User: The target is the Fels-1 Prophage Protein-like protein from Pseudomonadota.

Target sequence: MKRAWGLLALLGVAACAGAAGSKQALKTPVPGVVCDKYVCADSNGLSAPLTEKYLGKNAGKKLASLGDFDHTQFTFANGIFCDVKEKLCRKDRYYGMDGKRSGAIDQHTTNLLFHPQPAKK

Starting binder: GRILEVKVDVDEKLNPFKSVKARNLTAPNPGSMVEAPMRSAEIDDGNAIVVFLFEGSFFKVVIPKEEALRGEPAIVERPKVQ

Computed backbone of the complex, before any changes:
């Protein structure tokens, strides 16, 4: 049994396309900023300053302590993968047999991060 | 801090970052490796650079690509401020 929980079954109802269903819901503290429990990102990628601002100083310091790495391609805790150069989020980070990203587009998160509008909920 | 044993599963052709597994070597009973959520992964200058979440903290492992391809584990010490 893996120790990472987050296997929250999608609601088994026939929901509209783009229904949010995942192990962990993402938060949008302000338009254009998307956070999971551990990190926040904006259209420029993972951000230690935004993580500190919305998730607290300890969370921001944890991210900053990693030093340099590519902040423009990343996966949220719910498995959604985002790429700043493509301005696109996908339901997973994997590649297919053709060497290209194979995850289905997650339009909801794509809009939250790259085409922001007022947060709901 | 924590000292982890980390294994990055790399597929050179399709998905160079299939999974990352880790265990806490500084725990009283480290147990078996478990899969950890991967936050970022890239190949840079022949190294696999993987950021992952383990036991509430981020870790970064840098391992030569060929070692990862052979399934060799790496040792990761507690994060530093760089």
């Amino acid at each position: 049994m893996k120790r990472a929980w987050g296997l929250l079954a999608l609601l088994g109802v026939a929901a509209c396309a783009g229904a949010a269903g995942s192990k962990q819901a993402l938060k949008t503290p302000v338009p254009g900023v998307v956070c999971d429990k551990y990190v926040c990102a904006d259209s420029n990628g993972l951000s230690a300053p935004l993580t500190e601002k919305y998730l607290g100083k300890n969370a921001g310091k944890k991210l900053a302590s990693l030093g340099d790495f590519d902040h423009t391609q990343f996966t949220f805790a719910n498995g959604i993968f985002c790429d700043v150069k493509e301005k696109l989020c996908r339901k997973d980070r994997y590649y297919g047999m053709d060497g290209k990203r194979s995850g289905a587009i997650d339009q909801h998160t794509t809009n939250l991060l790259f085409h922001p509008q007022p947060a709901k909920k | 801090g924590r000292i982890l044993e980390v294994k990055v599963d790399v597929d050179e052709k399709l998905n160079p970052f299939k999974s990352v597994k880790a265990r806490n070597l500084t725990a009283p009973n480290p147990g078996s490796m478990v899969e950890a959520p991967m936050r970022s992964a890239e190949i840079d200058d022949g190294n696999a650079i993987v950021v992952f979440l383990f036991e509430g903290s981020f870790f970064k492992v840098v391992i030569p690509k060929e070692e990862a391809l052979r399934g060799e584990p790496a040792i990761v010490e507690r994060p530093k401020v760089q």

Model: However plausible, the structures and binding effects described here are predictions, not measurements.

User: The first step is L53Y, on the binder's fourth strand, where leucine rests against target Y38. What happens?

Model: The variant is predicted to bind far more weakly, so the starting design remains the template, the best so far on which swaps are made. No reliable bound arrangement emerges. Tyrosine's hydroxyl may be hard to accommodate here.

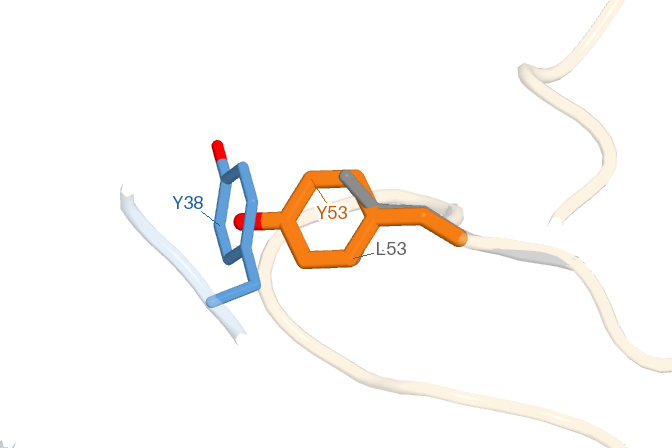
L53Y overlaid on the template's pose, with the old side chain gray, the new one orange and target Y38 blue. Here and below, any dashes link polar atoms that lie close in one sampled model; some don't hold up in repeat predictions, and the text doesn't count them.

User: Binder S40, on the third strand, touches target F69 and hydrogen-bonds to the backbone of target D70. What about S40L?

Model: It is predicted to destabilize the complex greatly and is dropped. The binder cannot be placed with confidence. Leucine lacks serine's hydroxyl and probably needs more room.

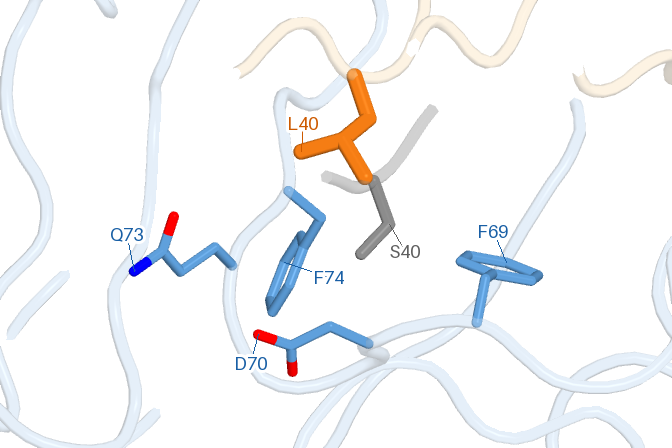
S40L beside target F69, D70, Q73 and F74.

User: And F58D? This fifth-strand phenylalanine lies against target Y38, V39 and L66.

Model: It is predicted to boost binding greatly and enters the template. Aspartate only grazes those residues, while binder R39 trades contact with target A77 for V39 and L46. Relief from a bulky ring seems a likelier cause than the added charge.

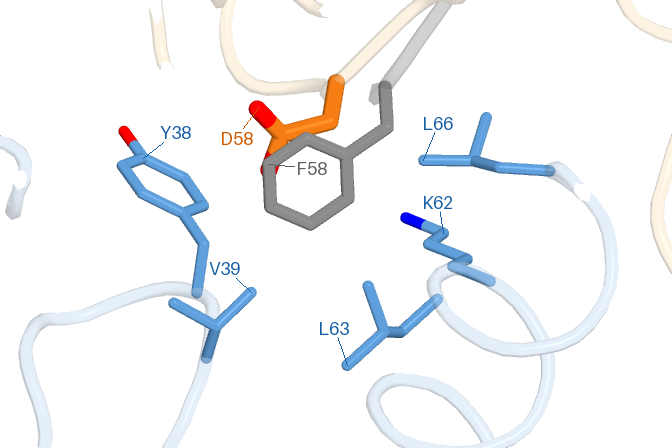
F58D among target Y38, V39 and L66.

User: What about S40E with A41S? Binder S40 meets target F69 and D70, while A41 has no lasting contact.

Model: The pair is far inferior by the score and is discarded. Binder E40 touches target Q73 but sits near the negative D70, which binder E42 stops contacting. Binder S41 just brushes target R93. Charge repulsion is plausible, though neither swap is isolated.

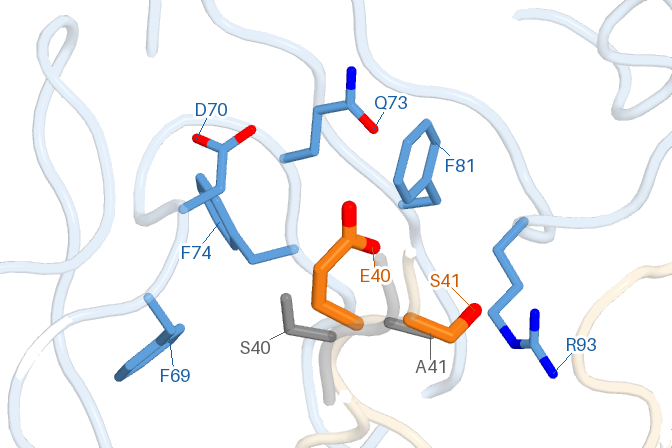
S40E and A41S near target D70, Q73 and R93.

User: Binder R39, on the third strand, forms a salt bridge with target D36, hydrogen-bonds to T75 and touches V39 and L46. How does R39P fare?

Model: It is a far poorer predicted binder, and the template stands. No dependable pose is found. Proline has neither the charge nor the backbone NH of arginine, so it probably undoes both salt bridge and strand pairing.

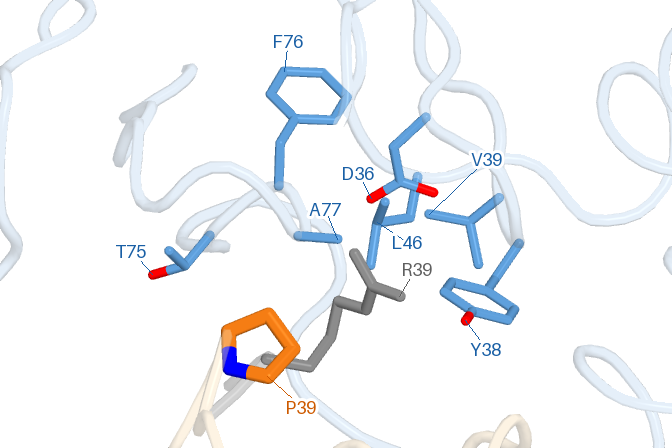
R39P overlaid on the template's pose, near target D36 and T75.

User: Suppose that arginine takes the swap R39V, along with F17V on the second strand, where the backbone hydrogen-bonds to target R93?

Model: Together they are predicted to diminish binding sharply, and neither is kept. The binder's placement is again uncertain. Valine cannot form a salt bridge with target D36, a likely cause, although the two swaps are not separated.

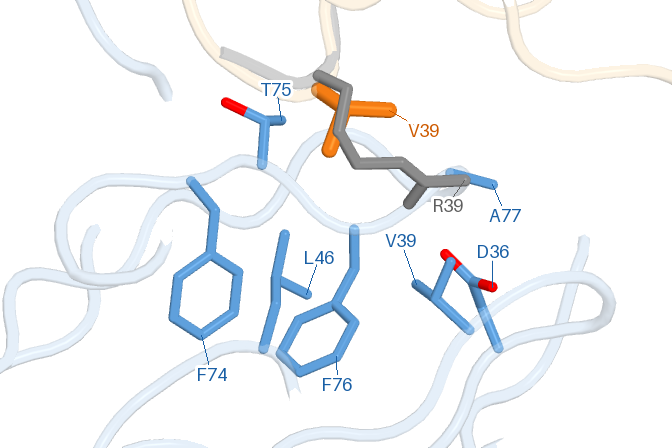
R39V overlaid on the template's pose, near target D36, V39 and T75.

User: Binder M38 sits in a loop against target R93. What does M38N do?

Model: It is predicted to bind more weakly and is set aside. Asparagine still touches R93 and adds a backbone hydrogen bond to target T75. A polar side chain may be less suited to the hydrocarbon stem of R93.

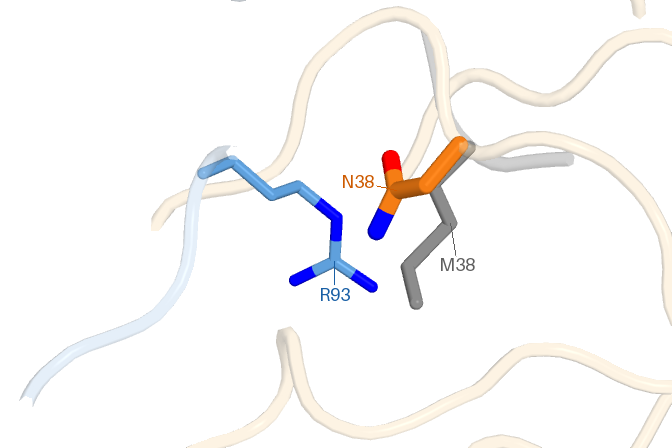
M38N next to target R93.

User: Next come F17W, S40K and G56N. Binder F17 bonds to target R93, S40 meets target F69 and D70, and loop residue G56 skims target Y38.

Model: The combination is inferior by the score, so the template holds. Binder W17 keeps the backbone bond, and N56 hydrogen-bonds to target Y38. Binder K40 gains a salt bridge to target D70 and a bond to Q73 but leaves F69. Position 40 may need a small residue, though the blame cannot be assigned.

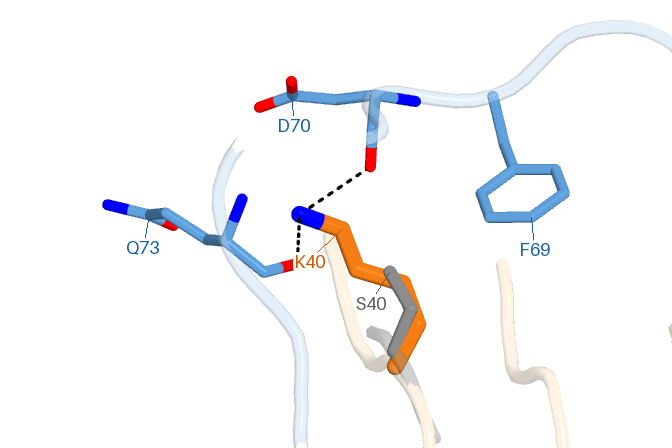
S40K with target F69, D70 and Q73.

User: On the fifth strand, binder K60 touches target L66 and hydrogen-bonds to the backbones of L66 and D68. What of K60I?

Model: Predicted binding is about the same, and lysine stays. Isoleucine nestles against target L66 and F69, so nonpolar contact may offset the lost hydrogen bonds.

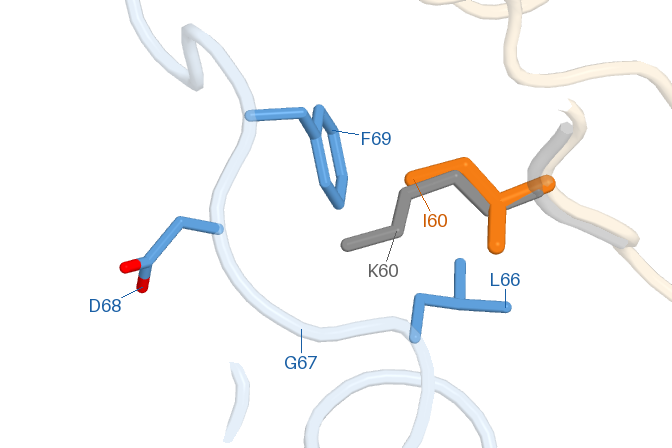
K60I beside target L66, D68 and F69.

User: And M38I, at the loop methionine that leans on target R93?

Model: This swap is predicted to stabilize the complex and joins the template. Isoleucine keeps that contact, and binder V51 regains one with target L66. Given the asparagine result, the site seems to prefer a nonpolar side chain, perhaps a less flexible one.

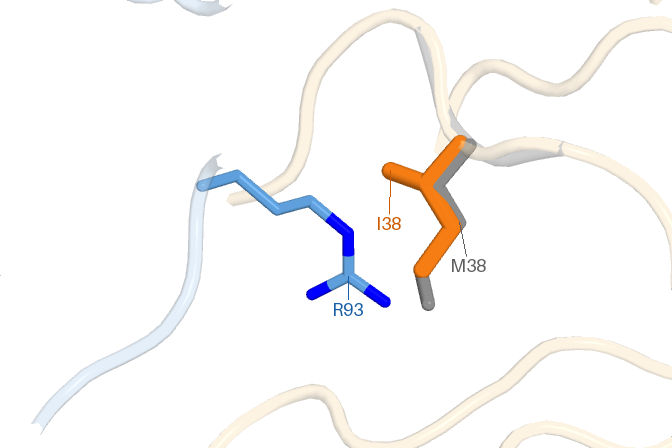
M38I next to target R93.

User: Binder D44, on the third strand, has no persistent target contact. What does D44R do?

Model: It is level by the score and is not adopted. Arginine forms a salt bridge with target D68, but such pairs often gain little when water competes for the charges.

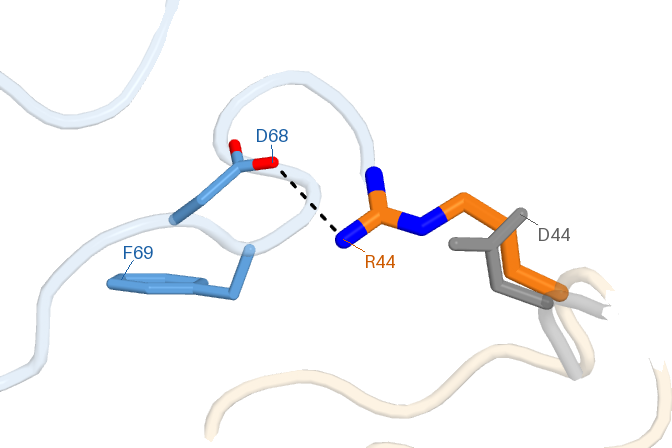
D44R near target D68 and F69.

User: How about P16V, F17V and D58L? Binder P16 rests on target Y95, F17 bonds to target R93, and D58 grazes target Y38, V39 and L66.

Model: The variant is predicted to bind more tightly, and all three carry forward. The valines preserve the second strand's contacts, binder L58 settles against target L66, and binder R39 shifts back to target A77. Leucine may offer nonpolar contact without phenylalanine's bulk, but no single swap can be credited.

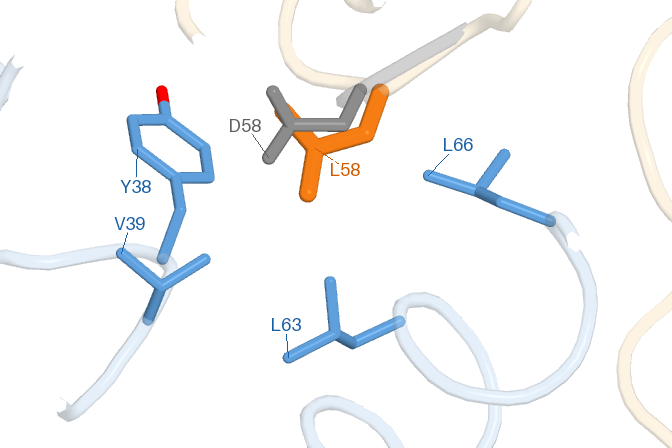
D58L among target Y38, V39 and L66.

User: What if D44R comes with R78E? Binder D44 has no steady partner, and loop residue R78 hardly reaches target K62.

Model: This is a better predicted binder and becomes the template. Binder R44 and E78 form salt bridges with target D68 and K62, respectively. Binder L58, K60 and P79 also pick up target Y38, F69 and S65. Since D44R alone is neutral on an earlier template, the charge reversal near K62 may matter more, or the two may cooperate.

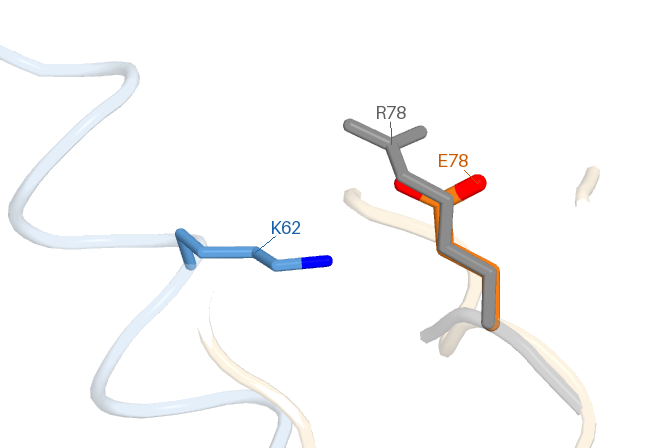
R78E beside target K62.

User: Now S19R, K21R and L53F. Binder S19 brushes target R93, its second-strand neighbor K21 has no regular contact, and L53 touches target Y38.

Model: Predicted binding hardly changes, and the template stays. Neither arginine holds a contact, while binder F53 still meets target Y38. A ring therefore seems tolerable here, so the tyrosine result may reflect its hydroxyl or that earlier template.

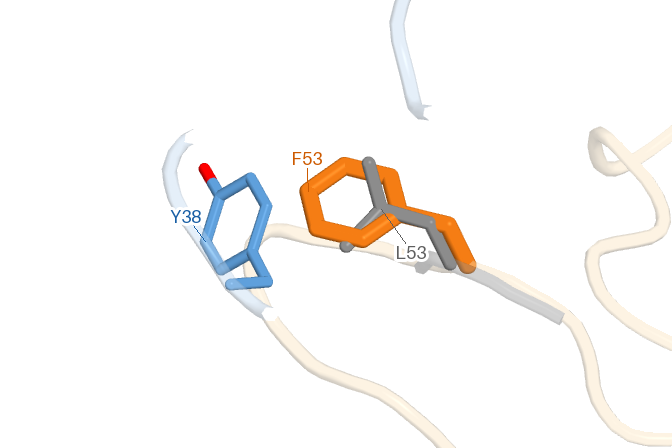
L53F beside target Y38.

User: What about E42S, F59W and P64S? Binder E42 bonds to the backbone of target D70 despite their like charges. On the fifth strand, F59 skims target L66 and P64 has no stable contact.

Model: The variant is comparable by the score and is not kept. Binder S42 loses the bond, W59 and S64 add no contact, and binder E78 loses its salt bridge. Reduced repulsion near target D70 might balance those losses.

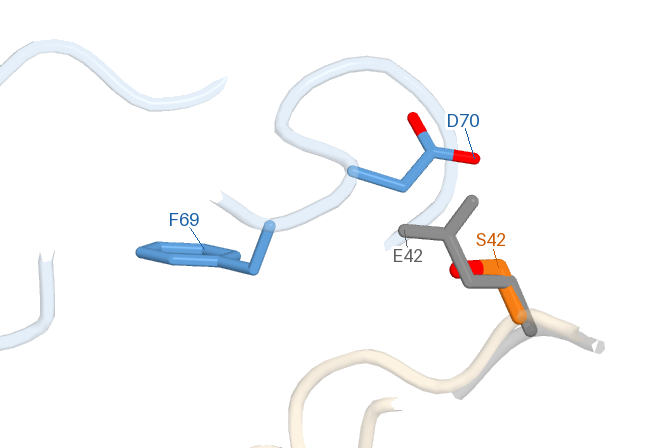
E42S near target F69 and D70.

User: And D9R, K18R and K21Y? Of these first- and second-strand binder residues, only K18 has a steady contact, a backbone bond to target R93.

Model: The complex is predicted to be about as stable, leaving the template unchanged. Binder R18 keeps the bond, while R9 and Y21 remain unengaged, which probably explains the lack of effect.

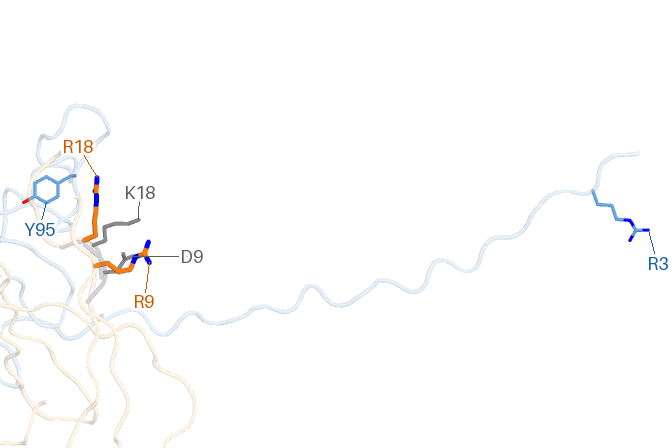
K18R and D9R with target R3 and Y95.

User: Which design is best overall, and what does this target want?

Model: The best carries P16V, F17V, M38I, D44R, F58L and R78E. It is predicted to bind far more tightly than the start, with a confidently modelled interface.

Its sequence: GRILEVKVDVDEKLNVVKSVKARNLTAPNPGSMVEAPIRSAEIRDGNAIVVFLFEGSLFKVVIPKEEALRGEPAIVEEPKVQ

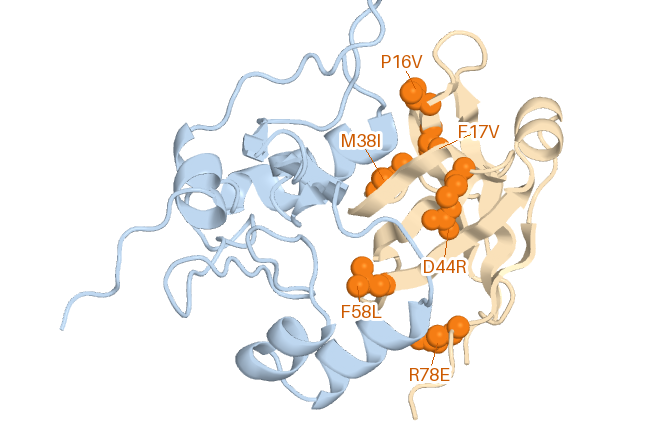
The whole complex, target pale blue and binder pale orange, with side chains that differ from the start as orange spheres.

The predictions favor a binder anchored by its third strand, with R39 engaging target D36 and T75, and a small hydrogen-bonding S40 beside target F69 and D70. They also favor medium-sized nonpolar side chains around it: binder I38 on target R93, V51 on target L66 and F69, and L53 and L58 on target Y38.

At the edges, the favored design matches charges, binder E78 to target K62 and R44 to target D68. Binder positions 17 and 18 bond through their backbones and appear tolerant, while 60 accepts lysine or isoleucine.

The predictions argue against replacing binder R39, enlarging S40, or placing asparagine at 38, and, at least in the starting design, against tyrosine at 53 or phenylalanine at 58.